# A minibinder on the surface of a proteasome subunit

The surface we are looking at belongs to mouse proteasome subunit beta type-4. Strands run through its middle, offering an open backbone edge and a patch of aliphatic and aromatic side chains. Helices flank them, mixing tyrosines with arginines and other polar groups. An 89-residue minibinder covers this surface with a long loop and its second helix.

The target sequence is: TQNPMVTGTSVLGVKFDGGVVIAADMLGSYGSLARFRNISRIMRVNDSTMLGASGDYADFQYLKQVLGQMVIDEELLGDGHSYSPRAIHSWLTRAMYSRRSKMNPLWNTMVIGGYADGESFLGYVDMLGVAYEAPSLATGYGAYLAQPLLREVLEKQPVLSQTEARELVERCMRVLYYRDARSYNRFQIATVTEKGVEIEGPLSAQTNWDIAHMISGFE

The starting binder is: MSKKEFKRKLAYINQEGAKELAKFGAENGIKFILIGFSDEDFNPDDFTIYDFLEVIKMLEILVQNYGAEPVKPIIVKFFKDVIELIKEQ

Co-folded model of the target and the binder:
Amino acid sequence: TQNPMVTGTSVLGVKFDGGVVIAADMLGSYGSLARFRNISRIMRVNDSTMLGASGDYADFQYLKQVLGQMVIDEELLGDGHSYSPRAIHSWLTRAMYSRRSKMNPLWNTMVIGGYADGESFLGYVDMLGVAYEAPSLATGYGAYLAQPLLREVLEKQPVLSQTEARELVERCMRVLYYRDARSYNRFQIATVTEKGVEIEGPLSAQTNWDIAHMISGFE
Amino acid sequence: MSKKEFKRKLAYINQEGAKELAKFGAENGIKFILIGFSDEDFNPDDFTIYDFLEVIKMLEILVQNYGAEPVKPIIVKFFKDVIELIKEQ
């Protein structure tokens, strides 16, 4: 008897001047037979750090619980410091590496976005514990369908405004919807800046003009 | 050569590959975090298939981001060393 797995597809991430934006659709797929159409694959870790996950949804829920407790424990220490985005990325990297080394991997590829001390942070980590930082990231089929577009834009304009990065990510989500059969036209966009983490959605791609704007009113 | 000696030699080839890929990445805007490959942490007796797959994944990431041509010298050296080691079996 097979044990079913609910999985999510691509996560995208892009740095901008003053923060990071990430995006993920709200679809959890259960083999080819069932779909969960209103799951969140993005979490706020703390005021400076957010995370988006592809892969196994149950493993993501476990990581949410562990990371949530880790942040609570830090707040109870009361030393006035919180984990930086880089510290969270490093911790997660070691956790993933440890699990794969015990032959019991967490089945995720994750994007960590953060903003602290005037620095935008964007990091990647997967089930093997392979981890890196980069100006833009895409997981799953997004690495083939979206990352070339992200890279092309950033080669011409290495520093994006928040609005430019948001529009780029929305364009890439539309490409994924049209070209990735496992994607879904209901997604979230999350942004971290000096003001904290804001998660927006559900959103849908239509035309560039239909969606452009003023989503901040939801939160 | 013994299976243990083969594993240890492959671990060293793998470590060198990881370091070269990480260096290339850092020079081009992708900063890898390496666990288990530093001179202080590296132990060839702990080598497993997952360490090898990690290097293969790093290679995939760099080729995806920059194309094969800029990474080709590292690719060729890494697999040449692996092939030469296999021939010594």

The structures and binding outcomes we discuss all come from computation, and none has been measured. In each round, a script makes one or more changes to the parent sequence, meaning the best design so far. Changes are always in the binder, and every residue we name from position 89 upward is the target's.

## The loop along the strand edge

Round 1 pairs I33K with T48N, and together they are expected to enhance affinity. In the binder's loop, Ile33 rests against target His89 and makes a backbone hydrogen bond with Ala131. Lysine keeps both, adds contact with Ser90, Thr93 and Ala131, and hydrogen bonds to Ser90. Asn48 reaches target Met103, where threonine has no steady partner. A long chain with a polar tip plausibly suits the hydroxyl-bearing residues near position 33, but we cannot divide the credit. Both changes enter the parent sequence.

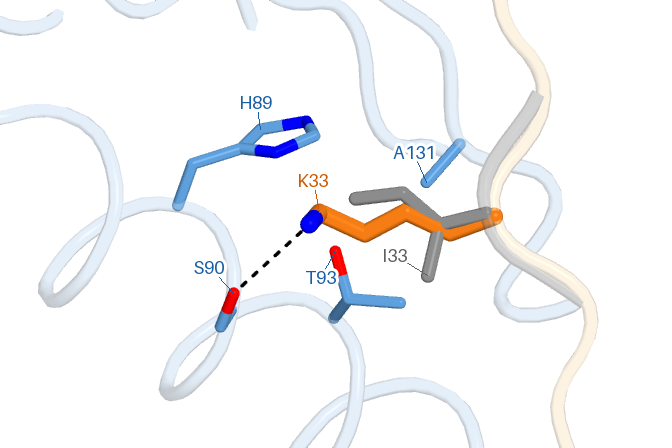
I33K beside target His89, Ser90, Thr93 and Ala131, with the old side chain gray, the new one orange and target residues blue. These views use one predicted model apiece and draw its polar contacts as dashes; the description keeps to bonds found in a majority of the models.

Round 2, F32I, is expected to leave affinity about the same. The binder's phenylalanine lies against target Val130 and Tyr132, while isoleucine only grazes them, and neighboring Lys31 loses its backbone bond to target Glu133. The contacts do not explain why this costs so little. We keep Phe32.

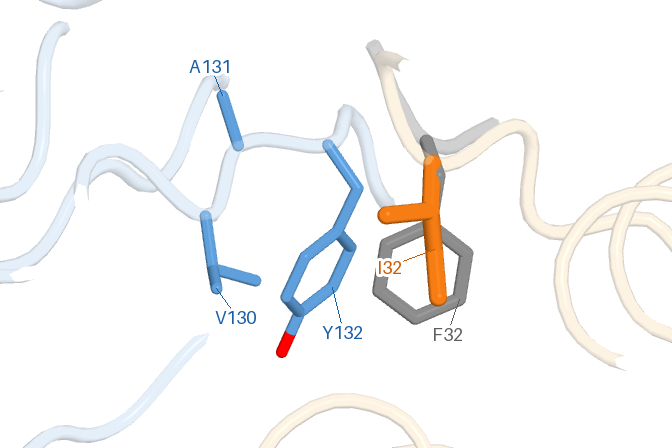
F32I with target Val130, Ala131 and Tyr132.

In round 3, G29W, Y50F and E60M bring no expected shift in affinity. Tryptophan reaches from the loop to target Pro135, Arg151 and Glu155, where glycine hardly makes contact. On the binder's helix, Phe50 preserves the tyrosine's contacts, while Met60 gives up a hydrogen bond to target Tyr144. Gains and losses may cancel, and the parent sequence stands.

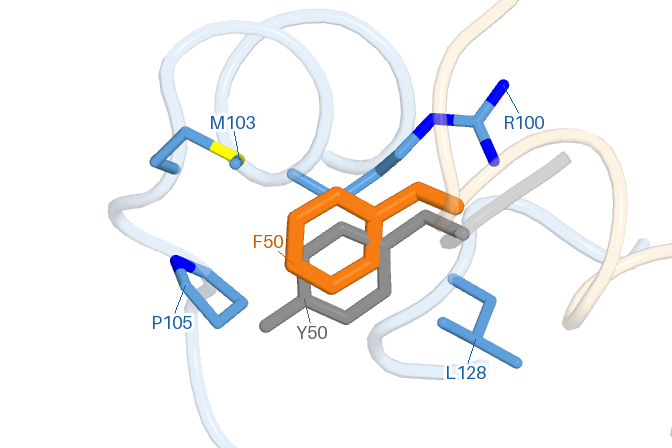
Y50F among target Arg100, Met103, Pro105 and Leu128.

## The binder's helix near target Arg151

Round 4 tries Y66W, which is expected to reduce affinity. Binder Tyr66 leans on target Arg151, whereas tryptophan finds no lasting contact, and loop residues 31, 33 and 48 lose contacts too. Perhaps the larger ring cannot settle against the arginine. Tyrosine stays.

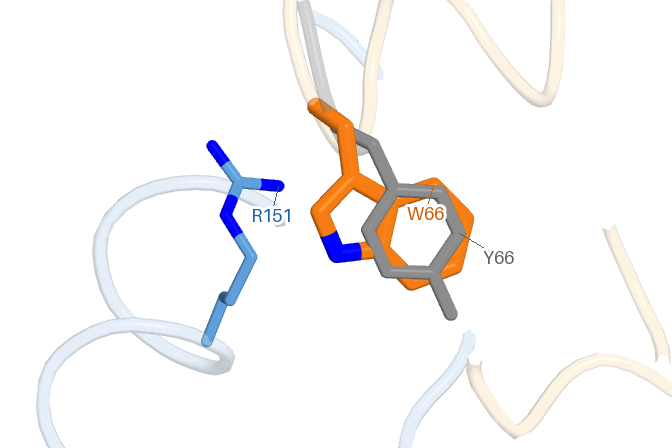
Y66W and target Arg151.

From N65R, in round 5, we expect slightly enhanced affinity. Binder Asn65 lies against target Arg151 and bonds to it through the backbone. Arginine loses that packing but keeps the bond, and adds hydrogen bonds to Gln147 and the backbone of Ser136. Its longer reach may explain the small gain, and Arg65 joins the parent sequence.

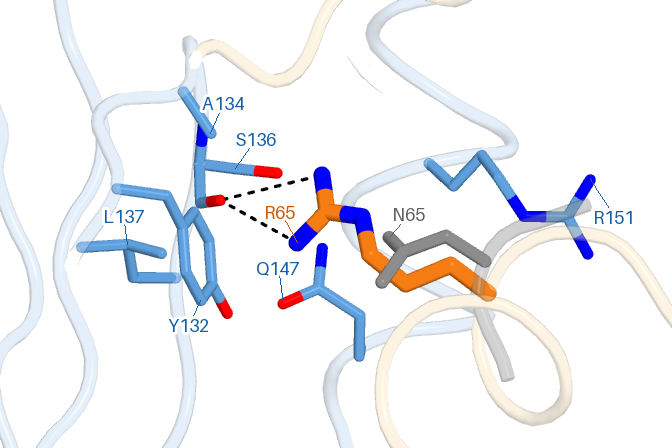
N65R with target residues including Ser136, Gln147 and Arg151.

## The strand face and its flanks

Round 6 makes K57Q, and expected affinity holds steady. Both side chains reach from the binder's helix across target Leu128 and Val130, and glutamine adds hydrogen bonds to Tyr124 and Asp126. Such bonds may only repay the cost of taking polar groups away from water. The change is not carried forward from this round.

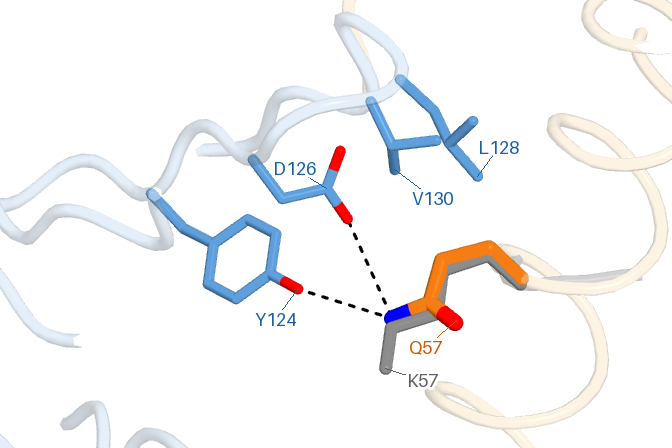
K57Q facing target Tyr124, Asp126, Leu128 and Val130.

Round 7 combines K33H, L53W and R65I, with little expected effect on affinity. His33 keeps the backbone bond to target Ala131 but trades Ser90 and Thr93 for Tyr132 and a hydrogen bond to Glu133. Trp53 merely brushes target Leu128, which the smaller leucine sits against, and Ile65 cannot make arginine's side-chain bonds. The new loop contacts may offset these losses. We adopt none of the three.

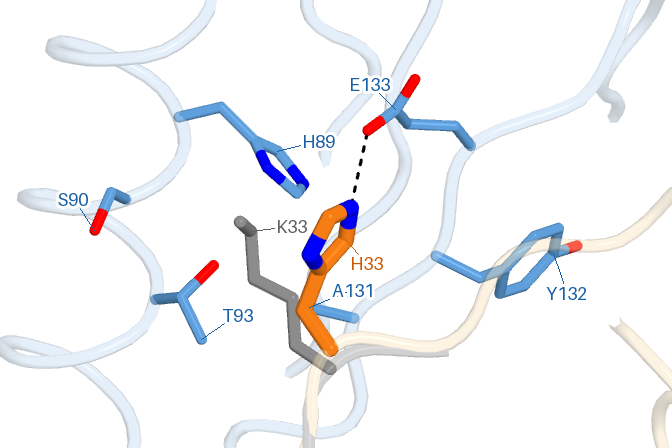
K33H amid target His89, Ser90, Thr93, Ala131, Tyr132 and Glu133.

D41W, in round 8, is expected neither to enhance nor to reduce affinity. Aspartate and tryptophan both just skim target Arg94, so this loop position probably lies too far out to matter. Asp41 remains.

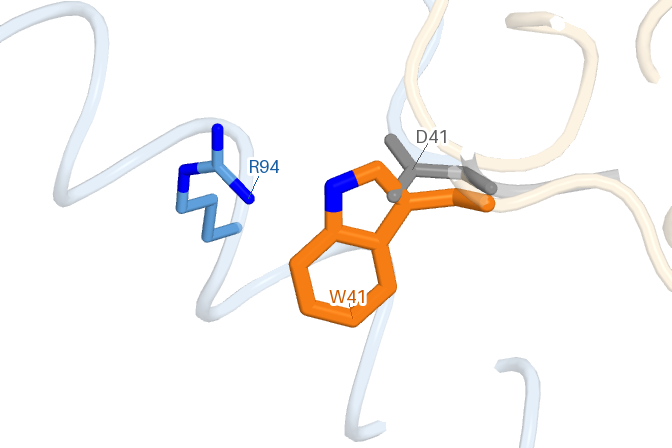
D41W and target Arg94.

Round 9 brings K31I, I61N and Q64I, and predicted affinity is much the same. Ile31 retains the backbone bond to target Glu133. Asn61 gives up isoleucine's contact with Tyr124 but hydrogen bonds to Tyr132, while Ile64 stays against Ala143 and Tyr144 without glutamine's bond to the Ala143 backbone. Tyrosines offer both a ring and a hydroxyl, which may let them accept either kind of partner. The parent sequence is unchanged.

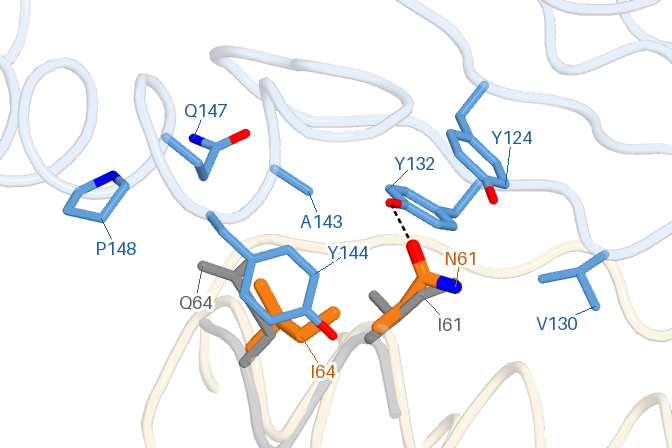
Q64I and I61N with target residues including Tyr124, Tyr132, Ala143 and Tyr144.

Round 10 combines E54M, K57Q and R65N, a set expected to enhance affinity. Binder Glu54 forms a salt bridge with target Arg100 and touches Val130. Methionine gives up the bridge and spreads over Tyr97, Leu128, Gly129 and Val130. Gln57 leaves Leu128 and hydrogen bonds to Tyr124, while the restored Asn65 loses Ser136 but holds Gln147 and Arg151.

A flexible, nonpolar side chain seems well matched to the largely hydrophobic patch under position 54. Since K57Q alone is neutral and R65N undoes a slight gain, methionine is a plausible contributor, but no round isolates it. All three changes pass into the parent sequence.

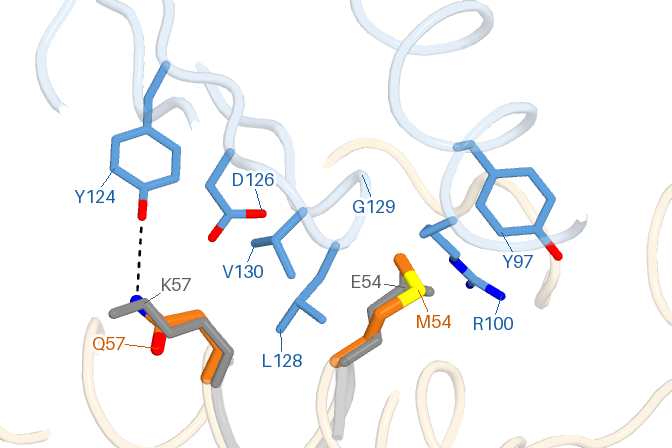
E54M and K57Q with target residues including Tyr97, Arg100, Tyr124, Leu128 and Val130.

With K33T in round 11, we expect essentially unchanged affinity. Threonine loses lysine's contacts with target His89, Ser90 and Thr93 but preserves the backbone bond to Ala131. Gains elsewhere, including a hydrogen bond from binder Asn48 to target Arg100, may compensate. We keep Lys33, though this result cautions us against crediting it alone for round 1.

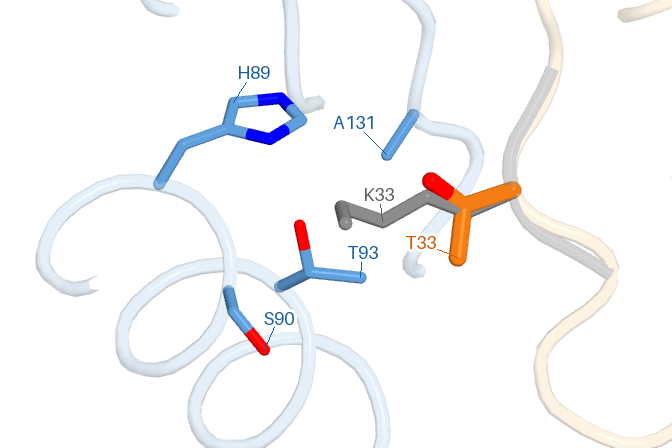
K33T beside target His89, Ser90, Thr93 and Ala131.

Round 12 repeats K33T and adds M54F, again with no appreciable change in expected affinity. Thr33 holds only the backbone bond. Phe54 covers target Tyr97, Gly129 and Val130, missing methionine's contact with Leu128. Because K33T is neutral by itself, the patch appears to accept an aromatic ring about as well as methionine. Neither change is kept.

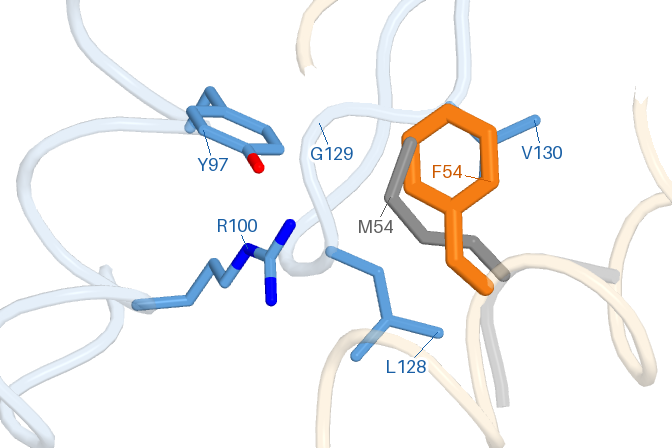
M54F with target Tyr97, Arg100, Leu128, Gly129 and Val130.

## The rim of the site

In round 13, I30W and Q64Y together are expected to reduce affinity. Trp30 keeps isoleucine's contact with target Tyr132 and adds Ala134. Tyr64 stays on Tyr144, bonds to its backbone and exchanges Ala143 for Pro148, while binder Asn65 loses its hydrogen bond to target Gln147. The bulky rings may disturb the fit despite the added contacts, but we cannot single out either one. The parent sequence stands.

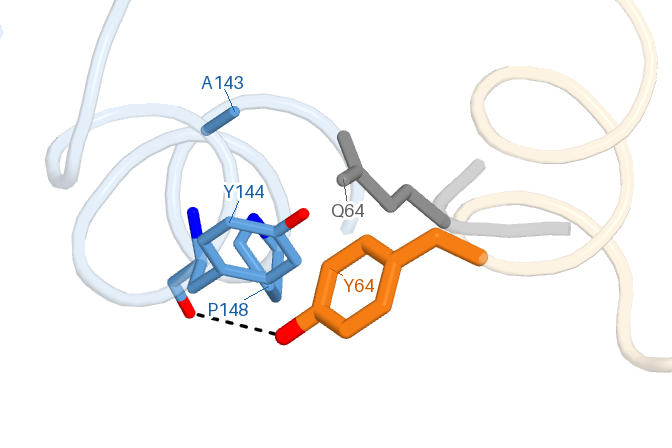
Q64Y near target Ala143, Tyr144 and Pro148.

Round 14 tests I30L, and affinity is expected to stay level. Leucine meets target Tyr132 just as isoleucine does, suggesting that the exact branching matters little here. We retain Ile30.

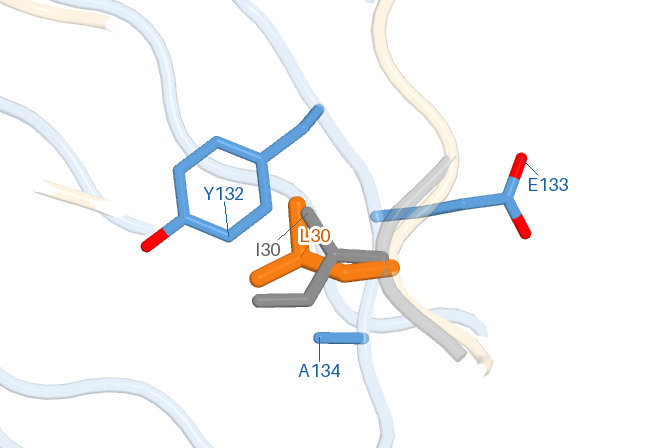
I30L alongside target Tyr132, Glu133 and Ala134.

Y50F on its own, in round 15, makes no clear difference to expected affinity. Either ring lies against target Arg100, Met103 and Leu128, so the hydroxyl looks dispensable, consistent with round 3. Tyr50 stays.

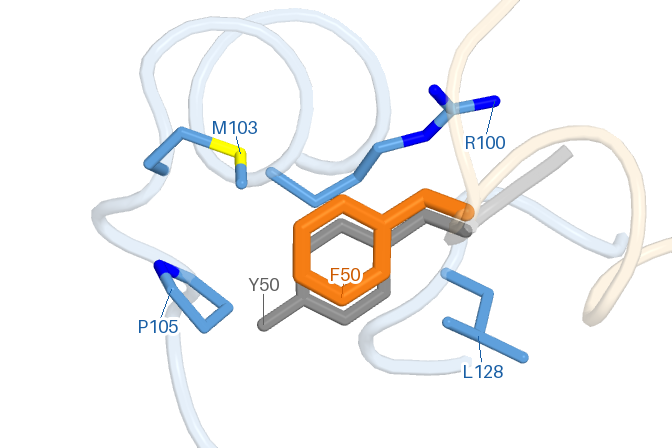
Y50F with target Arg100, Met103, Pro105 and Leu128.

## The whole interface

The best design is the parent sequence from round 10. It carries I33K, T48N, E54M and K57Q, with position 65 back at asparagine. Its interface is modelled with confidence, and its predicted affinity is far better than that of the starting binder.

Its sequence is: MSKKEFKRKLAYINQEGAKELAKFGAENGIKFKLIGFSDEDFNPDDFNIYDFLMVIQMLEILVQNYGAEPVKPIIVKFFKDVIELIKEQ

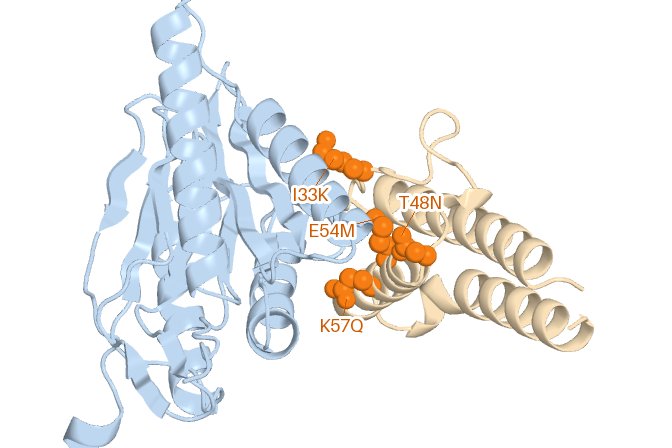
The final complex, with the target pale blue, the binder pale orange and side chains that differ from the start as orange spheres.

So what does this target want from a binder? The predictions favor a loop whose backbone, at positions 31 and 33, pairs with target Glu133 and Ala131, with some freedom in those side chains. Around that pairing, nonpolar residues at 30 and 32 cover target Tyr132, and Ile35, never varied, meets the helix bearing Tyr97. Lys33 and Asn48 are favored as a pair.

Along the binder's helix, the favored arrangement has an aromatic ring at 50, leucine at 53, and methionine or phenylalanine at 54 over the hydrophobic patch, with Gln57 bonding to target Tyr124. Asp51, also untested, supplies a salt bridge to target Arg100. Farther along, Ile61 and Gln64 meet target tyrosines, a hydrogen-bonding side chain at 65 reaches Gln147, and Tyr66 rests on Arg151.

The predictions argue against tryptophan at 66 and against large rings at 30 and 64 together. They show no reward for bulk at peripheral position 41 or for extra hydrogen bonds at 57 alone. Overall, they favor nonpolar cover at the center, an intact backbone pairing and restraint with bulk at the rim.